A binder for this site on a clostridial CheC-like domain protein had to cover exposed nonpolar side chains while accommodating the charges and backbone groups around them. Burying nonpolar surface is favorable, but taking water from a polar group is costly unless a new partner replaces it.

Target sequence: MDGYVQLDEISMDILKEIGNVGTGNAVTSLSRMMEQPIELDLPSLKVVKYYKMHELLEQPEELQTGILIEVTGQLKGIFLFMLSEAFTKTVINTILGEEERNLTSLDDMECSLISELGNIMCGSYIRALSQLMDMDMDVSVPELCIDMGGAILTYPMSRWVIVSDDILLIENIFHMSGEIFKGRILFLPEQEDLGTMLSRLREQRYG

Starting minibinder sequence: FGEAFLYLLRAFFLEVKAEGLSPRQYQAAARLAFALQYQAERDMDAALAEFRRNVPRFIGDPEARARMYRKIDEFEAAWRQ

Structure prediction before any mutation:
Amino acid sequence: MDGYVQLDEISMDILKEIGNVGTGNAVTSLSRMMEQPIELDLPSLKVVKYYKMHELLEQPEELQTGILIEVTGQLKGIFLFMLSEAFTKTVINTILGEEERNLTSLDDMECSLISELGNIMCGSYIRALSQLMDMDMDVSVPELCIDMGGAILTYPMSRWVIVSDDILLIENIFHMSGEIFKGRILFLPEQEDLGTMLSRLREQRYG
Amino acid sequence: FGEAFLYLLRAFFLEVKAEGLSPRQYQAAARLAFALQYQAERDMDAALAEFRRNVPRFIGDPEARARMYRKIDEFEAAWRQ
């Protein structure tokens, strides 16, 4: 069936490179804000059934902060930025001062900070991709969601119904020392644009 | 639980998208879908009852509701075999 795109080894390497470059640029921005090093795990390229997205998480019932941004232009897709509860609290405390935080009832300033972080992370990611691929891309206003991680991963399905059962995604996991502060970037390119993206990058590399 | 239940949730998302709800309402629909998956693994009857109770929260069009209830009924009938 035509739900899963056949990917050769070169295309998989290109997609992982895209994730590395985008995430590297984004976490550099976050590392500067936090004044702490942020470590990247190896990139992961995954094909998952849309209804099994929660399996990306070891504990999908745990509270996460999700920021979802729609990418448009020459490449379309979904950018999803996720932080553990602990990571979210330490970001807020670092910027706004030490205080007991309740993520289920954030005030306007806390929400604005998290949304701005999402803008910075996505902008850094997309800027890196735009330079790498020589493509013009735009981003939407961030949509903030604080919920169980499994619910956050289900949200793209309820908002942007996927015509294919299979979802191709580029996953990059990052963390600060101690593994307590874990974050995740997911980029889900639209299947329609995937072939064009891969062709352009192959020409740049081998042309 | 089987892939049939998860396919039922996809049908729900298709009807919800047609309604054009606010972002907060879409987030609520996603939360429901995730919770139903969890509940169905433990008590399918409870999950289906909860699903039916929540359909009107997200699907206002009477024809869409009828389609959704019909699919839930068809799933339940097959599951009980």

All structures here were computed models, and the binding outcomes were predicted from them rather than measured. The binder met the target with two helices, the first carrying positions 6 to 17 and the second positions 23 to 38. Each mutant was made from the parent, the best design up to that point, and compared with it. Substitutions were always in the binder, and their contact partners always in the target.

## Mutant 1: R10→W, F34→N

R10 touched target Y50, hydrogen-bonded to the V163 backbone and formed a salt bridge with D165. F34 sat among target H54, P60, M148, G150 and A151. Incorporating R10→W and F34→N was predicted to reduce affinity. No reliable binding pose emerged. Losing either the charge pair or the ring's packing could have been responsible.

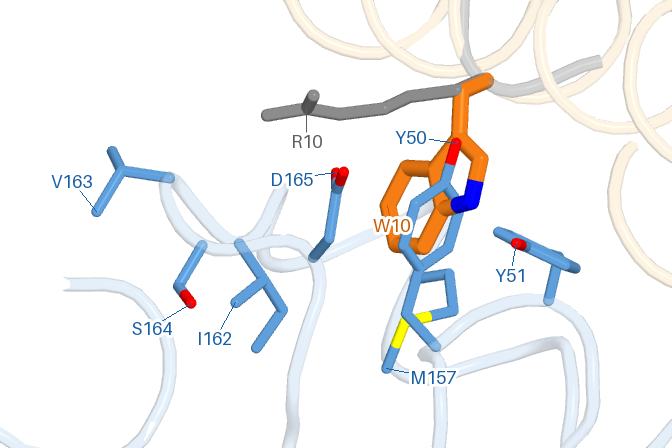
R10→W laid onto the parent's pose near target Y50, V163 and D165, with the old side chain gray, the new one orange and target residues blue. The close-ups each come from a single predicted structure, whose polar contacts are dashed; the description keeps to bonds found in a majority of the models.

## Mutant 2: R31→Y

R31 formed a salt bridge with target D147. Given R31→Y, the binder was expected to bind worse. Its placement became uncertain, plausibly because a neutral ring could not replace arginine's attraction to the aspartate.

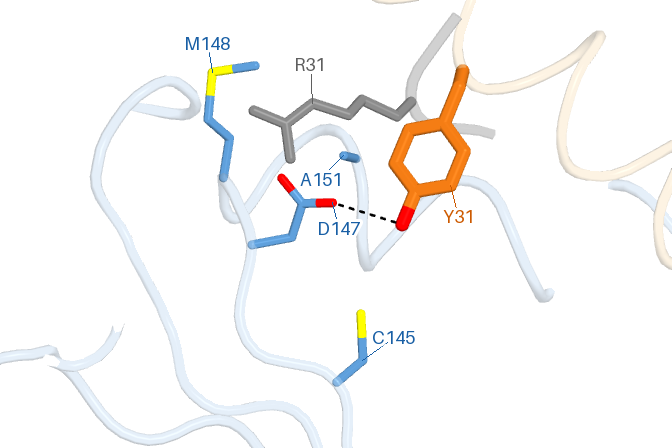
R31→Y beside target D147, M148 and A151.

## Mutant 3: Q27→I, F34→V

Q27 lay against target C145 and Y155 and hydrogen-bonded to the L144 backbone, while F34 occupied the pocket around P60 and M148. The predicted affinity with Q27→I and F34→V trailed the parent's. The complex could not be modeled reliably. Both new residues branch near the backbone, which helices tend to disfavor, and valine probably underfilled the pocket.

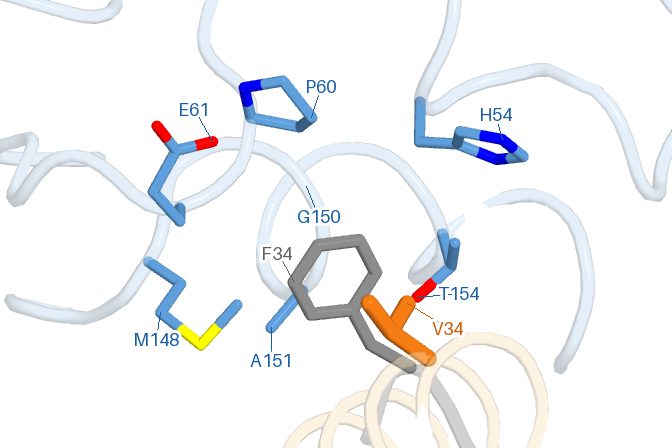
F34→V among target H54, P60, M148 and A151.

## Mutant 4: P23→N, Y26→L

P23 only grazed target E143 and Y155. Y26 contacted target Y155, S158 and R159, and its backbone hydrogen-bonded to S158. Incorporating P23→N and Y26→L boosted predicted affinity, and this mutant became the parent.

N23 hydrogen-bonded to E143 and touched R159, while L26 kept Y155, R159 and the backbone bond. Binder K17 gained contacts with target S158 and W160, including a bond to the W160 backbone, although binder R10 lost its bond to V163 and binder L14 left V161. The binder may have settled differently, but neither substitution could be credited alone.

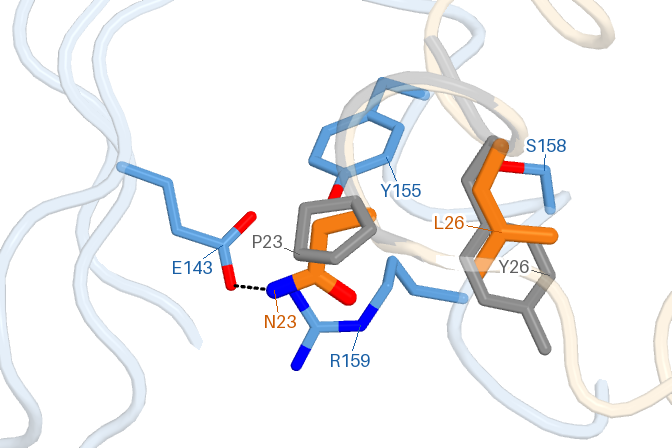
P23→N and Y26→L near target E143, Y155, S158 and R159.

## Mutant 5: N23→E, A30→V

N23 engaged target E143 and R159, and A30 lay against T154 and Y155. With N23→E and A30→V, the binder was expected to bind worse. There was no dependable pose to inspect. Glutamate may have repelled E143, or valine may have crowded a space suited to alanine's methyl group.

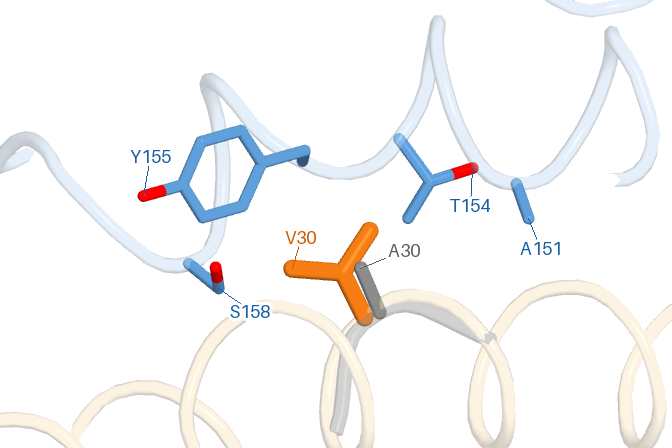
A30→V laid onto the parent's pose beside target T154 and Y155.

## Mutant 6: N23→M, F34→Y

N23 hydrogen-bonded to target E143, and F34 reached G150 and A151 in its pocket. The computed affinity with N23→M and F34→Y fell below the parent's. The binding geometry was unresolved. Methionine lacks the amide needed for that bond, and tyrosine's hydroxyl may have found neither room nor a partner.

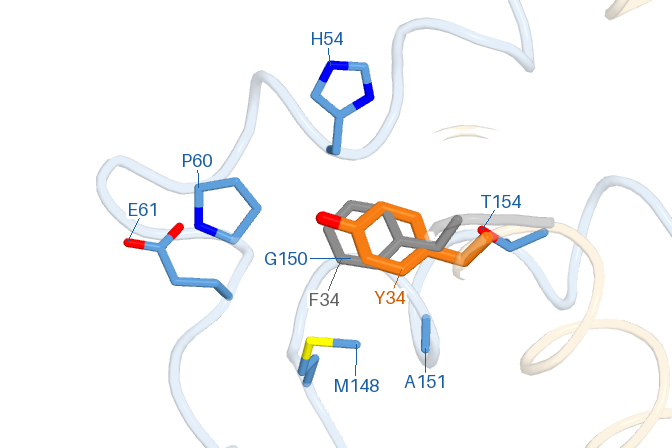
F34→Y among target H54, P60, G150 and A151.

## Mutant 7: Q27→L, A30→Q

Q27 and A30 both touched target Y155, with Q27 also meeting C145 and A30 meeting T154. Incorporating Q27→L and A30→Q sharply reduced predicted affinity. No trustworthy pose resulted. A long side chain at position 30 may have held the helix off the target, though losing Q27 could also have mattered.

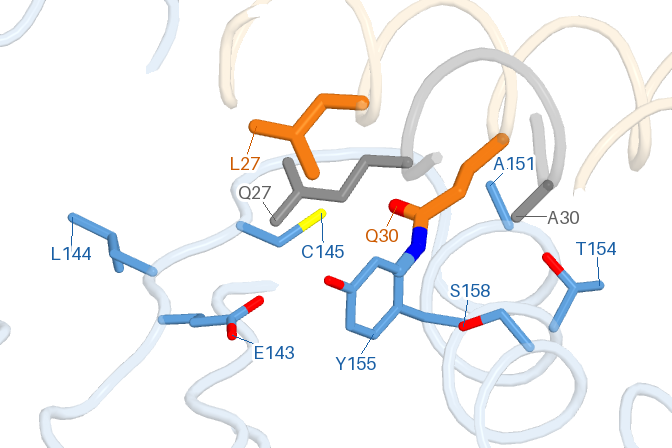
Q27→L and A30→Q near target C145, T154 and Y155.

## Mutant 8: L6→F, K17→R

L6 touched target Y51. K17 lay against target S158 and W160 and hydrogen-bonded to the M157 and W160 backbones. Given L6→F and K17→R, the binder was expected to bind better, and both were carried forward. F6 reached Y50 as well as Y51, while R17 kept lysine's contacts and added V161. Either larger side chain may have helped by covering more surface without giving up existing partners.

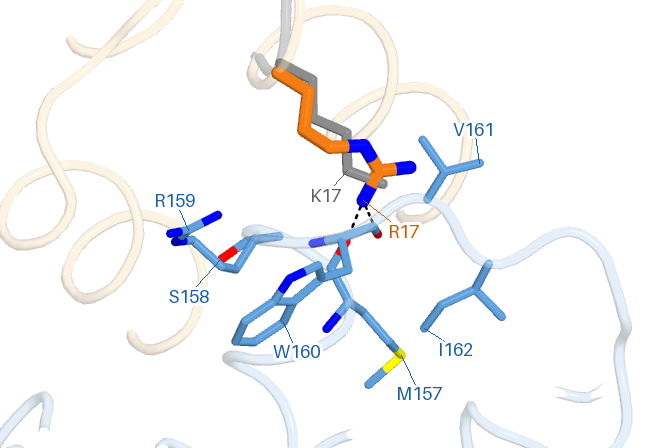
K17→R beside target M157, S158, W160 and V161.

## Mutant 9: F6→W, N23→W

F6 rested against target Y50 and Y51, while N23 touched E143 and now hydrogen-bonded to R159. The predicted affinity with F6→W and N23→W trailed the parent's by a wide margin. W6 added target M157, W23 traded R159 for Y155, and binder R31 lost contact with A151. The bulky rings may have shifted the second helix, although these contacts did not fully explain so large a drop.

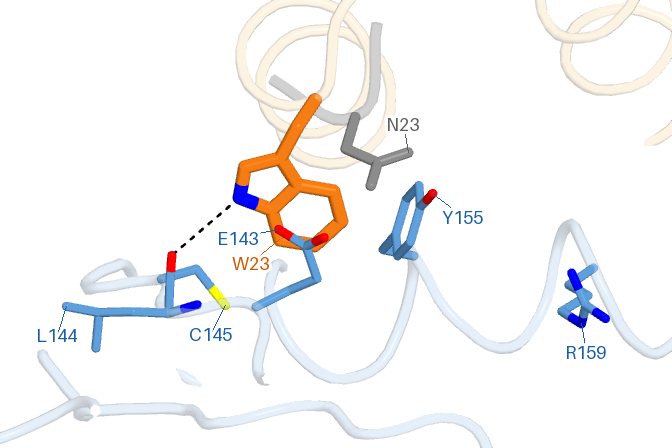
N23→W near target E143, Y155 and R159.

## Mutant 10: Q27→K, R31→N

Q27 contacted target C145 and Y155, while R31 paired with D147 and lay along M148 and A151. Incorporating Q27→K and R31→N lowered predicted affinity. K27 kept both neighbors and bonded to the target's L144 backbone, but N31 made only a hydrogen bond to D147. Losing arginine's charge and reach was a likely cause, consistent with R31→Y.

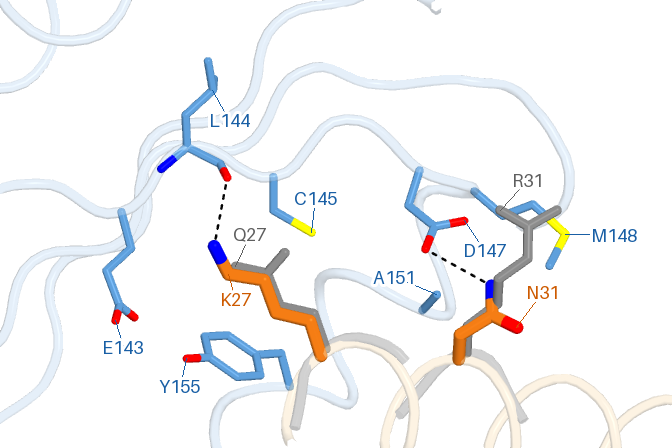
Q27→K and R31→N near target L144, C145, D147 and Y155.

## Mutant 11: Q27→S

Q27 extended across target C145 and Y155. With Q27→S alone, the binder was expected to bind far worse. It could not be placed with confidence. Serine is also polar, but was probably too short to reproduce glutamine's packing.

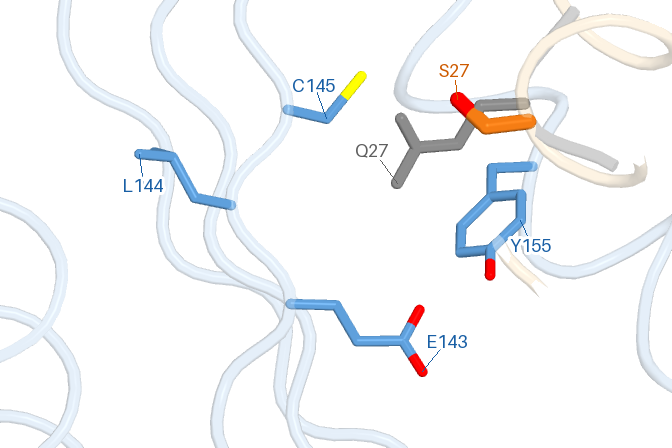
Q27→S beside target C145 and Y155.

## Mutant 12: F13→L

F13 faced T154, M157 and S158 on a target helix. The predicted affinity conferred by F13→L exceeded the parent's, so the substitution was kept. L13 retained M157 and S158 but gave up T154, and binder R10 gained contact with M157. The smaller side chain perhaps let its neighbors fit more closely.

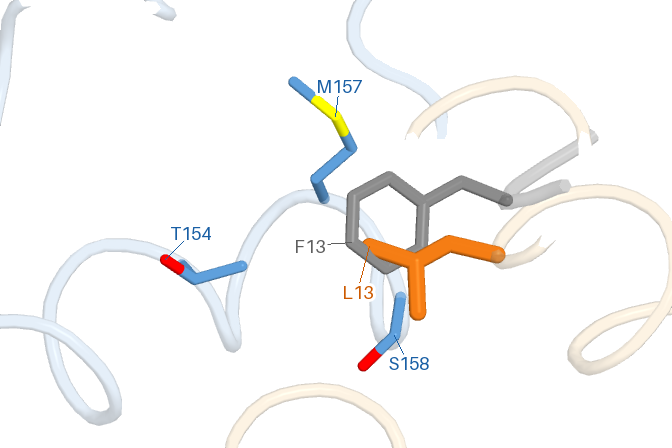
F13→L against target T154, M157 and S158.

## Mutant 13: F34→R

F34 remained among target H54, P60, M148, G150 and A151. Incorporating F34→R greatly reduced predicted affinity. No reliable complex emerged. This substitution isolated position 34, and suggested that its largely nonpolar pocket could not repay the cost of burying a charge.

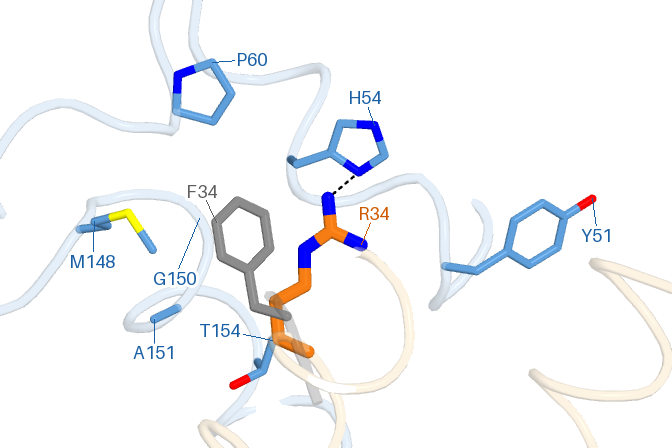
F34→R among target H54, P60, M148 and A151.

## Mutant 14: F34→I, Y38→N

F34 filled the same pocket, while Y38, one helical turn along, by now only brushed target E61. Given F34→I and Y38→N, the binder was expected to bind much worse. Its pose was uncertain. Isoleucine, though nonpolar, may have been a poor match for a flat ring's space, but Y38→N could have contributed.

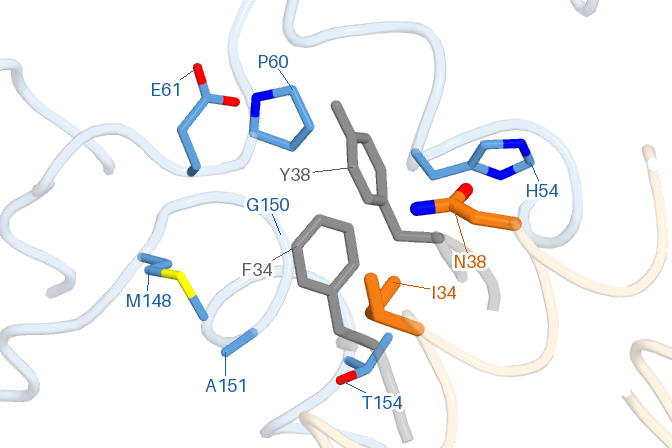
F34→I and Y38→N near target H54, P60, E61 and M148.

## Mutant 15: Y38→R

Y38 made only marginal contact with E61, in a target loop. The predicted affinity conferred by Y38→R far exceeded the parent's, and this mutant took its place. R38 formed a salt bridge with E61. A long, positive side chain apparently suited this acid much better than a neutral ring did.

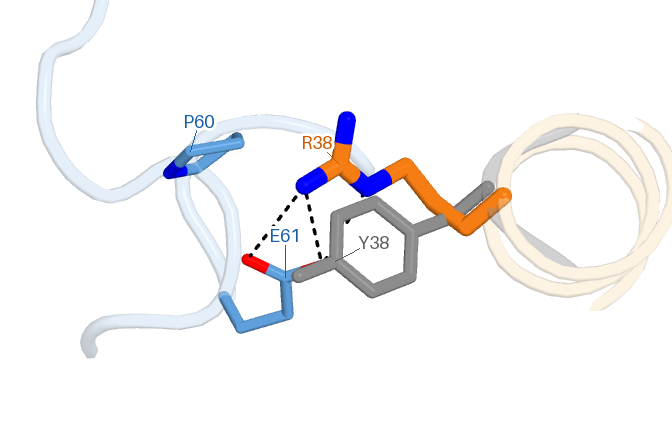
Y38→R beside target P60 and E61.

## Mutant 16: Q27→G

Q27 still lay against target C145 and Y155. Incorporating Q27→G reduced predicted affinity. G27 scarcely reached Y155, and binder R17 lost contact with target S158. Lost packing was again a likely cause, though the contacts did not explain why serine had cost an earlier parent more.

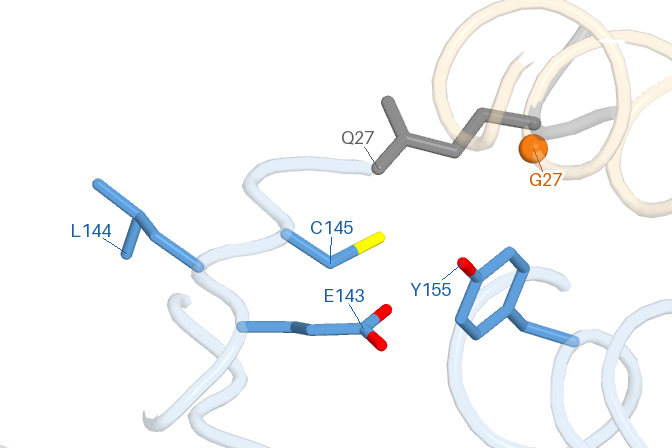
Q27→G near target C145 and Y155.

## Mutant 17: R10→Y, R17→H

R10 touched target M157, bonded to the I162 backbone and paired with D165. R17 lay along target S158, R159 and W160. With R10→Y and R17→H, the binder was expected to bind far worse.

Y10 kept the backbone bond and touched Y50, but lost M157 and the salt bridge. H17 made only a bond to the S158 backbone. A new hydrogen bond between binder E3 and target Y51 apparently could not offset the combined loss of charge and packing.

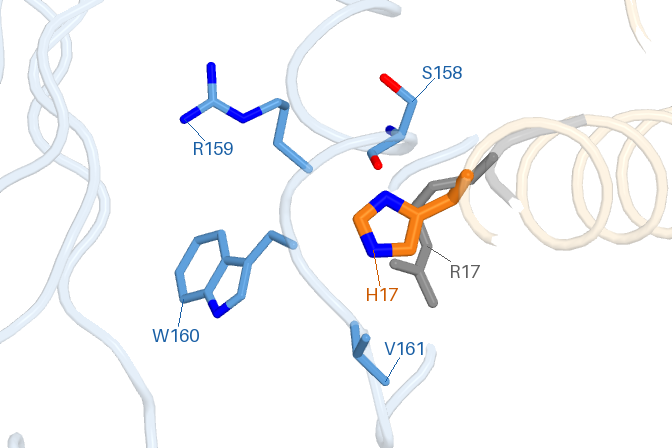
R17→H beside target S158, R159 and W160.

## Mutant 18: N23→L

N23 hydrogen-bonded to target E143 and R159. The predicted affinity conferred by N23→L roughly equaled the parent's, and the parent was retained. L23 touched both residues without hydrogen bonds. Packing may have compensated, or the bonds may have been worth little in competition with water.

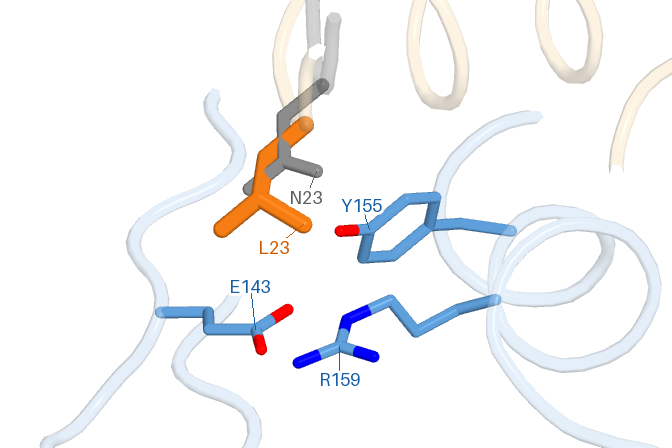
N23→L near target E143, Y155 and R159.

## What the predictions favored

The best design was mutant 15, which carried L6→F, F13→L, K17→R, P23→N, Y26→L and Y38→R and was predicted to bind far better than the start.

Final sequence: FGEAFFYLLRAFLLEVRAEGLSNRQLQAAARLAFALQRQAERDMDAALAEFRRNVPRFIGDPEARARMYRKIDEFEAAWRQ

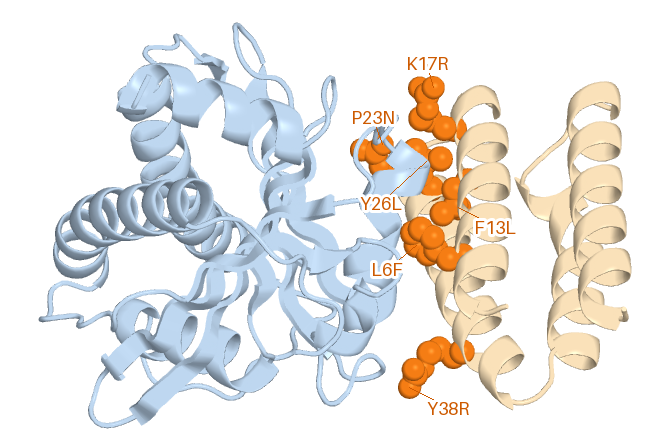
The final complex, with the target pale blue, the binder pale orange and side chains that differ from the start as orange spheres.

The predictions favored a closely fitted core flanked by positive charges. On the binder's second helix, that meant phenylalanine at 34 for the pocket around target P60 and M148, glutamine at 27 across C145 and Y155, and probably alanine at 30, although that position was never changed alone. Arginines at binder positions 10, 31 and 38 matched target D165, D147 and E61, respectively, with single substitutions supporting the last two.

On the first helix, the models preferred leucine to phenylalanine at 13. Support for binder F6 against the target's tyrosines, R17 beside the W160 loop and L26 near R159 came only from paired substitutions. Binder position 23 accepted either asparagine or leucine.

The changes to avoid, by these predictions, were putting a charge at 34 or otherwise replacing its phenylalanine, shortening the side chain at 27, and removing the arginines that faced acids. Less certainly, the models also disfavored added bulk at 30 and tryptophans at 6 and 23 together.